The target is a DUF1871 family protein from Streptomyces globisporus.

Target sequence: MRTGTGLTEKNLRRLLNEWDPIGVADDVPDEYDCMLAPLLGRLRRGADQAEIADFLRTELVEHFGLTPVPSQPEAMAGRLVALKAEDA

Starting nanobody, numbered sequentially along the chain: QVQLQESGGGLVQAGGSLRLSCAASGRTFNILSMGWFRQAPGTEREFVAAIVVESGRTYYADSVKGRFTISIDKAKNTVYLQMNSLKPEDTAVYYCAARVQLGVFKKEDYWGQGTQVTVSS

Backbone model:
Amino acid sequence: MRTGTGLTEKNLRRLLNEWDPIGVADDVPDEYDCMLAPLLGRLRRGADQAEIADFLRTELVEHFGLTPVPSQPEAMAGRLVALKAEDA
Amino acid sequence: QVQLQESGGGLVQAGGSLRLSCAASGRTFNILSMGWFRQAPGTEREFVAAIVVESGRTYYADSVKGRFTISIDKAKNTVYLQMNSLKPEDTAVYYCAARVQLGVFKKEDYWGQGTQVTVSS
């Protein structure tokens, strides 16, 4: 059994869907699943908040076609780093 | 803080077409997405289609894909649902919805009052 009540695919998907920068997560709950593996890998190797924020910003612009300001990827990155810290 | 007004429902023969409109008013700056849901008697409300306001990306339920098209006129804050090849099972009250961003992790949904679509065989 995998430990880590903080940093799991399930918890990461839940947080991404709560963040929901597109506004469709309740109806398209797998829309952000493309980010699961990249985020897990980065967080597990110790990426800091700035690196996570840069990844999120790039995804918002290039993958989802959004401007990043309303979604505040820095705040989301902080939440993700905090989720990883719960594993410790 | 957002009001939604649907129009365009009615009675149509199977195989026919209808176009629904939904005009949003009020504090529309923070609308992330708009969409259509439907509810037939004795069933739960089900997702039909959504459009992301900023990017124009669209999403459809499998049951309507290829037959329905959602679009938006951003200048009028109005979303449309073009319904082609209508079937009796498309009969429902159609609701417009808007999802509004209140904070980074806080959303709020607004709903119209609904418009009846009836497809006769």
């Amino acid at each position: 059994m995998r430990t880590g009540t903080g940093l799991t695919e399930k918890n990461l998907r839940r947080l991404l869907n709560e963040w929901d920068p597109i506004g469709v997560a309740d109806d398209v709950p797998d829309e952000y699943d493309c980010m699961l593996a990249p985020l897990l890998g980065r967080l597990r190797r110790g990426a800091d908040q700035a690196e996570i924020a840069d990844f999120l910003r790039t995804e918002l612009v290039e993958h989802f076609g959004l401007t990043p300001v309303p979604s505040q990827p820095e705040a989301m990155a902080g939440r993700l780093v905090a989720l990883k810290a719960e594993d410790a | 803080q957002v009001q939604l007004q649907e129009s365009g429902g009615g009675l149509v023969q199977a195989g026919g077409s209808l176009r629904l409109s939904c005009a949003a008013s009020g504090r529309t700056f923070n609308i992330l997405s708009m969409g259509w849901f439907r509810q037939a008697p004795g069933t739960e409300r089900e997702f039909v289609a959504a459009i992301v306001v900023e990017s124009g990306r669209t999403y459809y339920a499998d049951s309507v894909k290829g037959r329905f098209t959602i679009s938006i006129d951003k200048a009028k804050n109005t979303v449309y649902l073009q319904m082609n090849s209508l079937k009796p099972e498309d009969t429902a009250v159609y609701y417009c919805a808007a999802r509004v961003q209140l904070g980074v992790f806080k959303k709020e949904d607004y709903w119209g009052q609904g418009t009846q679509v009836t497809v006769s065989s």

All structures and binding effects here are computed rather than measured.

## Mutant 1

For binding to the target, Gln101 to Arg in CDR3 is predicted to be beneficial. Gln hydrogen-bonds to the backbone of target Pro70. Arg instead lies against that proline and hydrogen-bonds to Ser71 and the Pro21 backbone, so its longer reach may help by linking two target loops. This mutant becomes the running best.

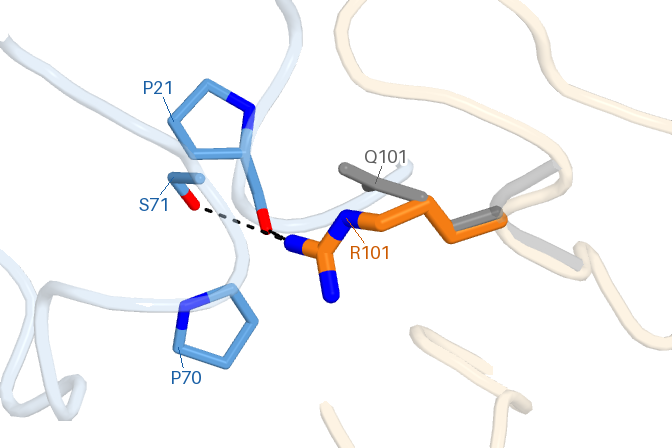
Gln101 to Arg near target Pro21, Pro70 and Ser71, with the old side chain gray, the new one orange and target residues blue. Throughout, dashed lines are the polar contacts of just the one model drawn; a bond that most other predictions lack is treated as absent in the text.

## Mutant 2

The form with Glu54 to Asp in CDR2 and Val104 to Pro in CDR3 performs worse than the running best in the prediction. The shorter Asp keeps its contacts with target Leu66 and the Thr67 backbone but loses the hydrogen bond to Thr67's side chain. Pro, like Val, touches target Gln72. Either mutation could be responsible.

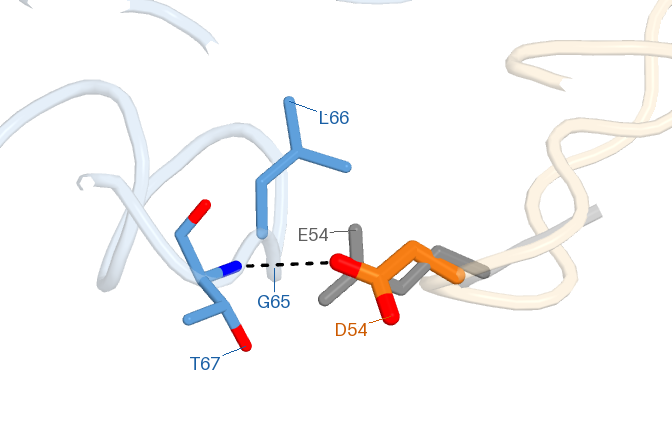
Glu54 to Asp beside target Gly65, Leu66 and Thr67.

## Mutant 3

With Val52 to Ser in CDR2, the binder is predicted to outperform the running best. Val rests on target Ile22, whereas Ser only grazes Ile22 and Leu66. Binder Ser55 now meets target Gly65, so a smaller residue may let CDR2 settle closer. The mutation is kept, even though binder Arg101 trades its recent contacts for one with target Gln72.

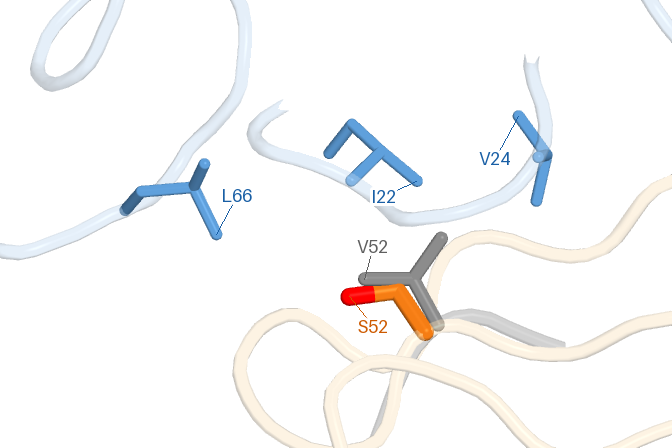
Val52 to Ser near target Ile22, Val24 and Leu66.

## Mutant 4

Lys107 to Asp in CDR3 is modelled as a strongly affinity-reducing change. Lys hydrogen-bonds to the backbone of target Glu18 and Trp19 and lies against Asp20. Asp cannot donate those bonds and puts a negative charge near Asp20, which probably adds repulsion.

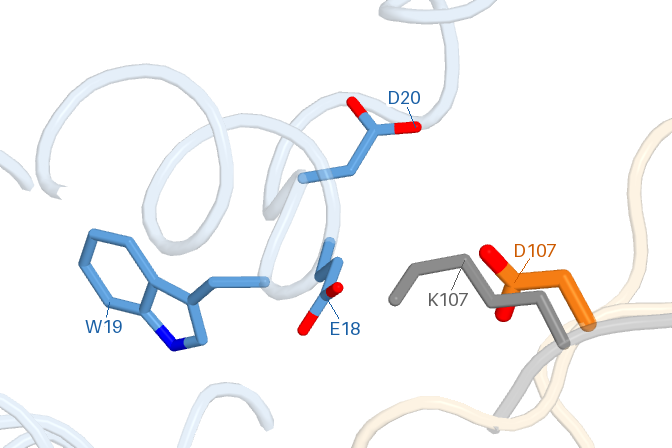
Lys107 to Asp beside target Glu18, Trp19 and Asp20.

## Mutant 5

With Glu54 to Val and Tyr59 to Asn, both in CDR2, predicted affinity falls sharply. In the running best, Glu54 bonds to the backbone of target Thr67, while Tyr59 covers target Ile22, Val24, Val28 and Glu31 and hydrogen-bonds to that glutamate. The mutant has no reliable modelled placement, so its contacts are unknown and neither mutation can be singled out.

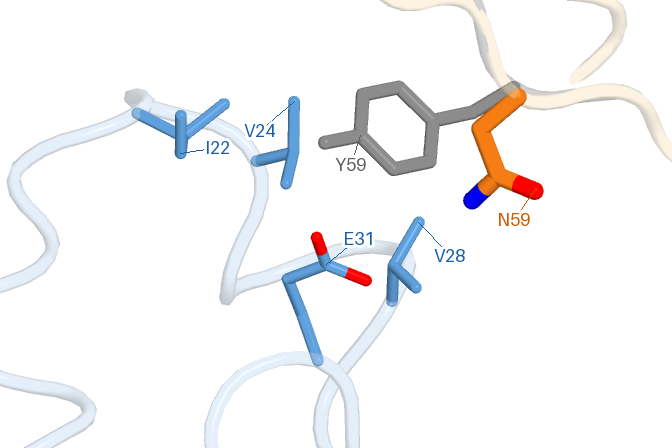
Tyr59 to Asn, overlaid on the earlier pose, with target Ile22, Val24, Val28 and Glu31.

## Mutant 6

Ser55 to Gly in CDR2 and Arg99 to Lys in CDR3 are predicted to make a better binder than the running best. Ser sits against target Gly65, which Gly merely brushes. Lys preserves Arg's contact with target Gly23 and its salt bridge to Asp26, but gives up the bridge to Asp20. Binder Arg101 returns to target Pro70 and Ser71. These contacts do not clearly explain the gain, and both mutations carry forward.

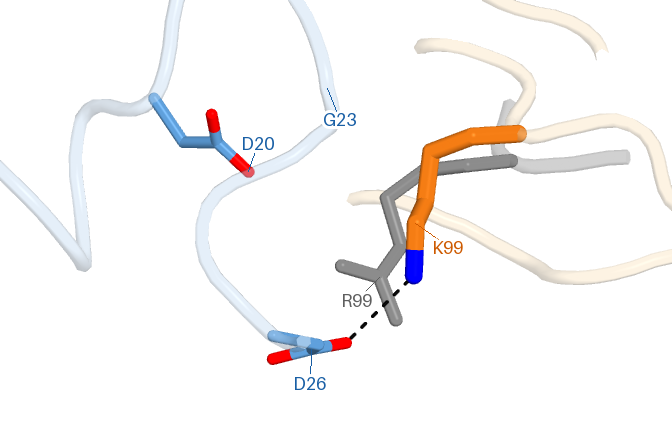
Arg99 to Lys near target Asp20, Gly23 and Asp26.

## Mutant 7

Arg57 to Phe in CDR2 is predicted to be detrimental to binding. Arg forms a salt bridge with target Glu31, hydrogen-bonds to the His63 backbone and leans on Phe64. Phe retains only the Phe64 contact, suggesting that a ring cannot make up for the lost polar interactions.

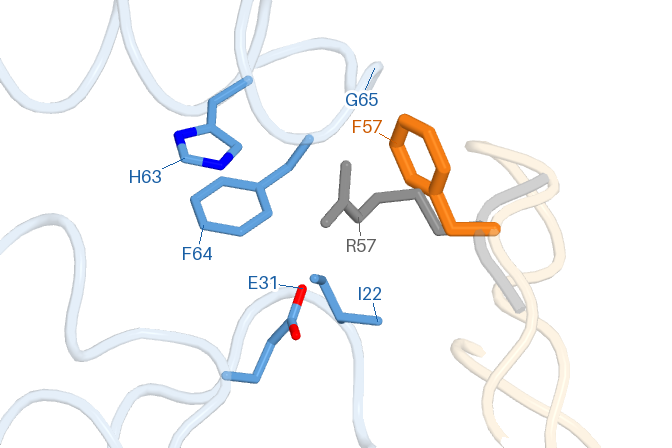
Arg57 to Phe near target Ile22, Glu31, His63, Phe64 and Gly65.

## Mutant 8

The form combining Ser52 to Pro in CDR2 with Phe105 to Met in CDR3 is expected to bind worse than the running best. Pro still touches target Ile22. Met keeps Phe's contacts with target Trp19, Met76 and Arg79 and adds Leu15 and Glu18. Meanwhile, binder Glu54 changes how it bonds to target Thr67 and loses the bond to its side chain. Proline may reshape CDR2, but the two effects cannot be separated.

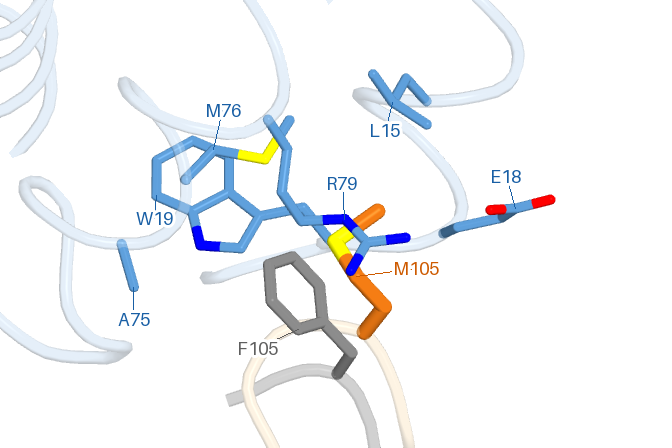
Phe105 to Met among target Leu15, Glu18, Trp19, Ala75, Met76 and Arg79.

## Mutant 9

With Phe105 to Glu in CDR3, the binder is predicted to perform much like the running best. Glu still touches target Trp19 and forms a salt bridge with Arg79, but it loses Met76 and sits near the like-charged Glu18. Gains and losses plausibly cancel, and Phe stays.

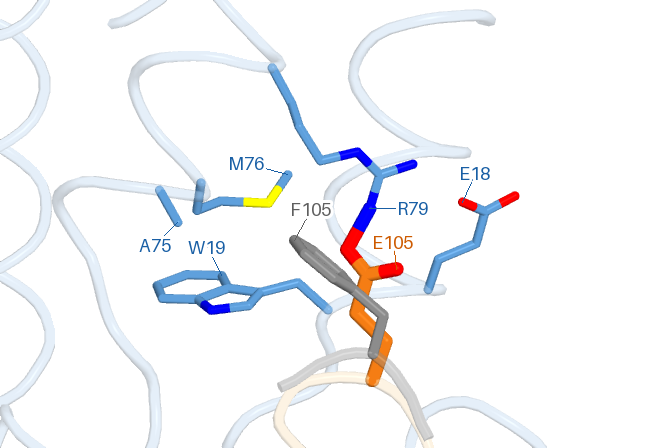
Phe105 to Glu among target Glu18, Trp19, Ala75, Met76 and Arg79.

## Mutant 10

Together, Ser52 to Lys and Gly55 to Asn in CDR2 greatly reduce predicted affinity. Lys extends beyond target Ile22 to Leu66 and bonds to the Pro21 backbone. Asn bonds to the backbone of target Phe64, which Gly only skims. Despite these additions, binder Glu54 no longer nestles against target Thr67. Crowding, or a charge among nonpolar side chains, may outweigh the new bonds.

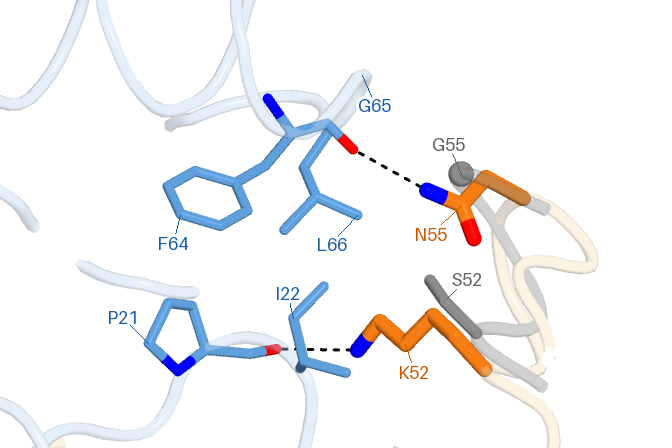
Ser52 to Lys and Gly55 to Asn near target Pro21, Ile22, Phe64, Gly65 and Leu66.

## Mutant 11

With Arg57 to Pro in CDR2, affinity is expected to drop steeply, and no dependable pose emerges. Like Phe, Pro cannot supply Arg's bonds to target Glu31 and His63. It also restricts the binder's backbone, which may explain the larger loss.

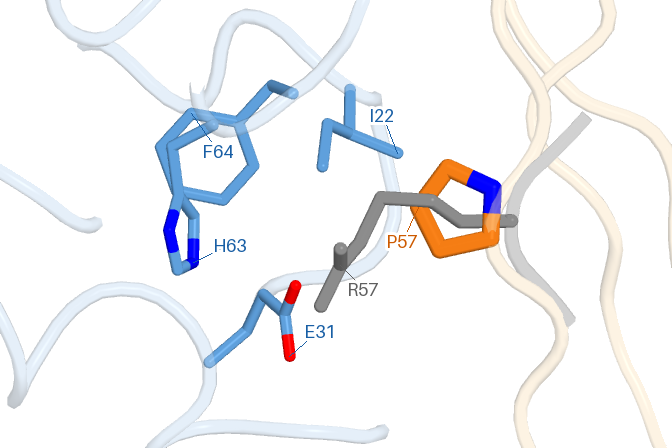
Arg57 to Pro, overlaid on the earlier pose, with target Ile22, Glu31, His63 and Phe64.

## Mutant 12

Val104 to Phe in CDR3 is predicted to leave a poorer binder than the running best. Val touches target Gln72, while Phe also reaches Trp19, Ala75, Met76 and Arg79. However, binder Arg101 leaves target Pro70 and Ser71 for the backbone of Trp19 and Asp20. The larger ring may gain its contacts by disturbing the rest of the loop.

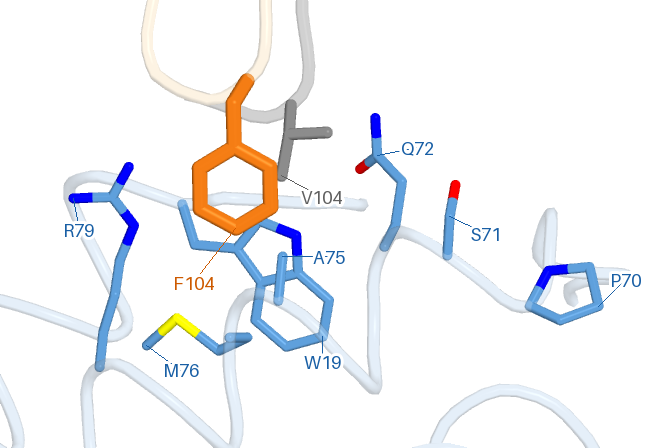
Val104 to Phe among target Trp19, Pro70, Ser71, Gln72, Ala75, Met76 and Arg79.

## Mutant 13

Tyr59 to Pro in CDR2 with Phe105 to Ser in CDR3 is predicted to be highly detrimental. The pair removes one ring from target Ile22, Val24 and Val28 and another from Trp19 and Met76, and the binder's position becomes uncertain. Since position 105 tolerates Glu, losing Tyr59 is the likelier cause, though this mutant does not isolate it.

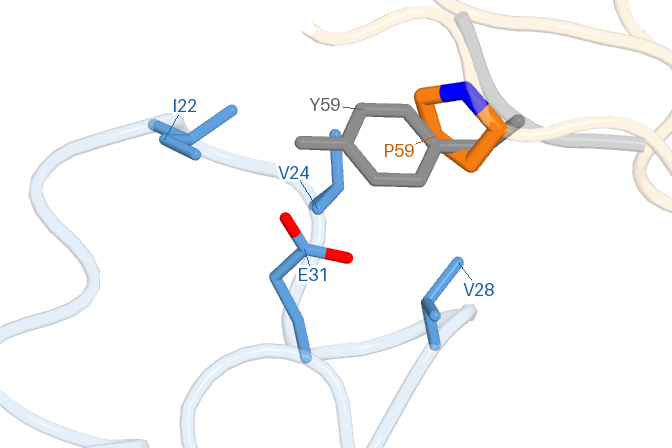
Tyr59 to Pro near target Ile22, Val24, Val28 and Glu31.

## Mutant 14

The form with Glu54 to Leu and Tyr59 to His in CDR2 performs far worse than the running best in the prediction, with no trustworthy pose. Leu's side chain cannot hydrogen-bond to target Thr67. His is aromatic but shorter and more polar than Tyr, so it may fail to span the nonpolar patch and reach target Glu31. Both could contribute.

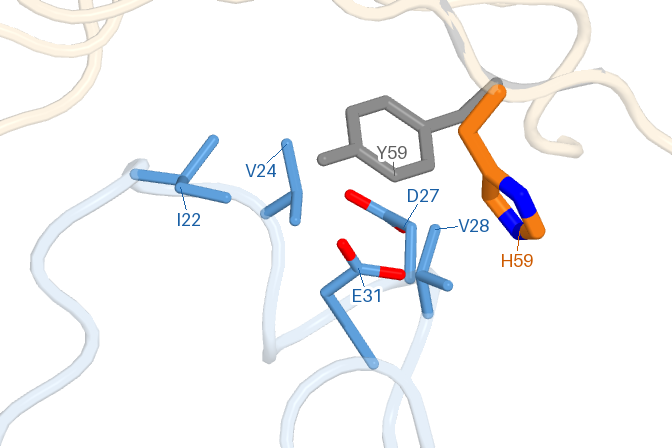
Tyr59 to His, overlaid on the earlier pose, with target Ile22, Val24, Asp27, Val28 and Glu31.

## Mutant 15

With Tyr59 to Asp alone in CDR2, the binder is predicted to fall far short of the running best, again without a settled pose. Asp offers little to target Ile22, Val24 and Val28 and would probably repel Glu31. Replacing Tyr59 is thus enough for a large loss, consistent with the paired mutants at this position.

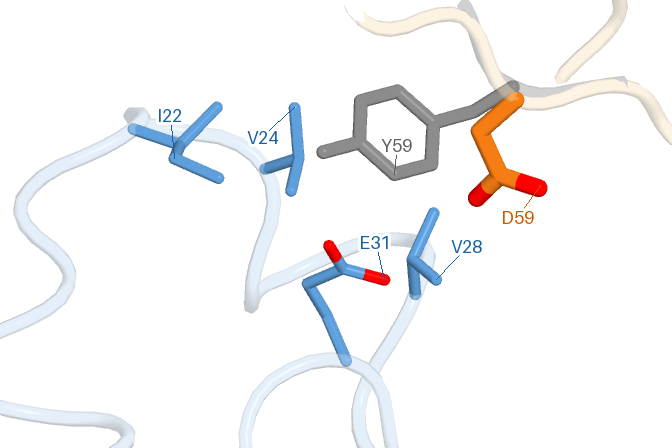
Tyr59 to Asp, overlaid on the earlier pose, with target Ile22, Val24, Val28 and Glu31.

## Mutant 16

Phe29 to Ser in CDR1 with Ser52 to Gly in CDR2 is modelled as an affinity-enhancing pair. Binder position 29 makes no lasting target contact in either form, and Gly52 only brushes target Ile22, where Ser rests against it. The result fits a preference for small residues at 52, but an indirect effect from position 29 is also possible. Both mutations are kept.

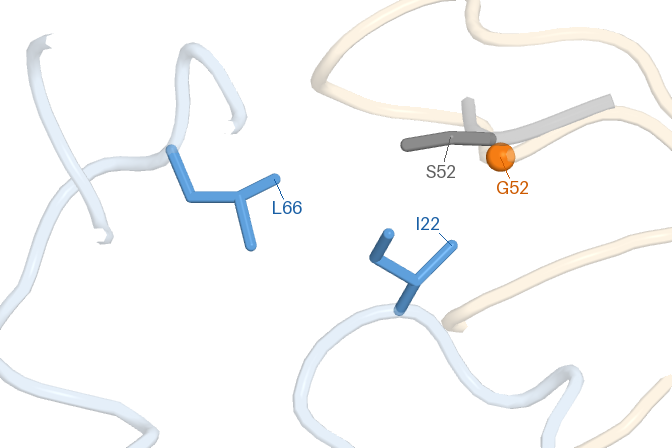
Ser52 to Gly beside target Ile22 and Leu66.

## The resulting design

Mutant 16 is the best overall. Relative to the start, it carries Phe29 to Ser, Val52 to Gly, Ser55 to Gly, Arg99 to Lys and Gln101 to Arg. It is predicted to bind far better, with a confidently modelled interface.

Final sequence: QVQLQESGGGLVQAGGSLRLSCAASGRTSNILSMGWFRQAPGTEREFVAAIGVEGGRTYYADSVKGRFTISIDKAKNTVYLQMNSLKPEDTAVYYCAAKVRLGVFKKEDYWGQGTQVTVSS

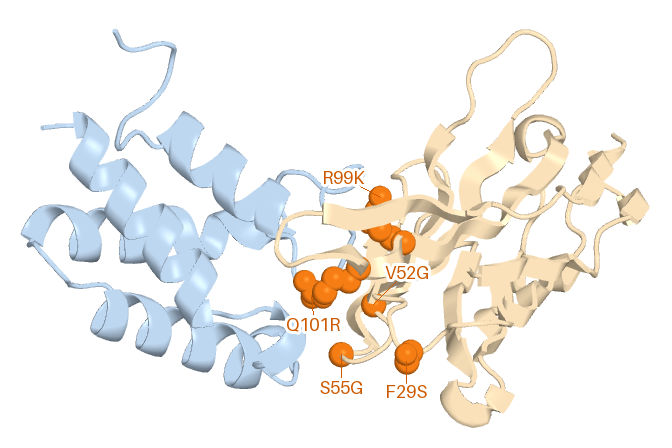
The final complex, with the target pale blue, the binder pale orange and side chains that differ from the start as orange spheres.

## What this target wants

The predictions favor a binder anchored by CDR2. Tyr59 covers the target's nonpolar Ile22, Val24 and Val28 and bonds to Glu31, and every mutant lacking it fares far worse. Arg57 supplies charge and hydrogen bonding for target Glu31 and His63. Glu54 bonds to target Thr67, although its replacements appear only in pairs. Small residues suit binder position 52 and possibly 55.

In CDR3, the predictions favor positive side chains: Lys107 by target Asp20, Lys99 by target Asp26, and Arg101 reaching target Pro70 and Ser71. Binder position 104 does better with Val than Phe, while 105 accepts either Phe against target Trp19 and Met76 or Glu paired with Arg79.

They disfavor acidic residues at binder positions 59 and 107, Phe or Pro at 57, and probably bulk at 52. Extra contacts are an unreliable guide here, since several mutants gain them and still lose predicted affinity.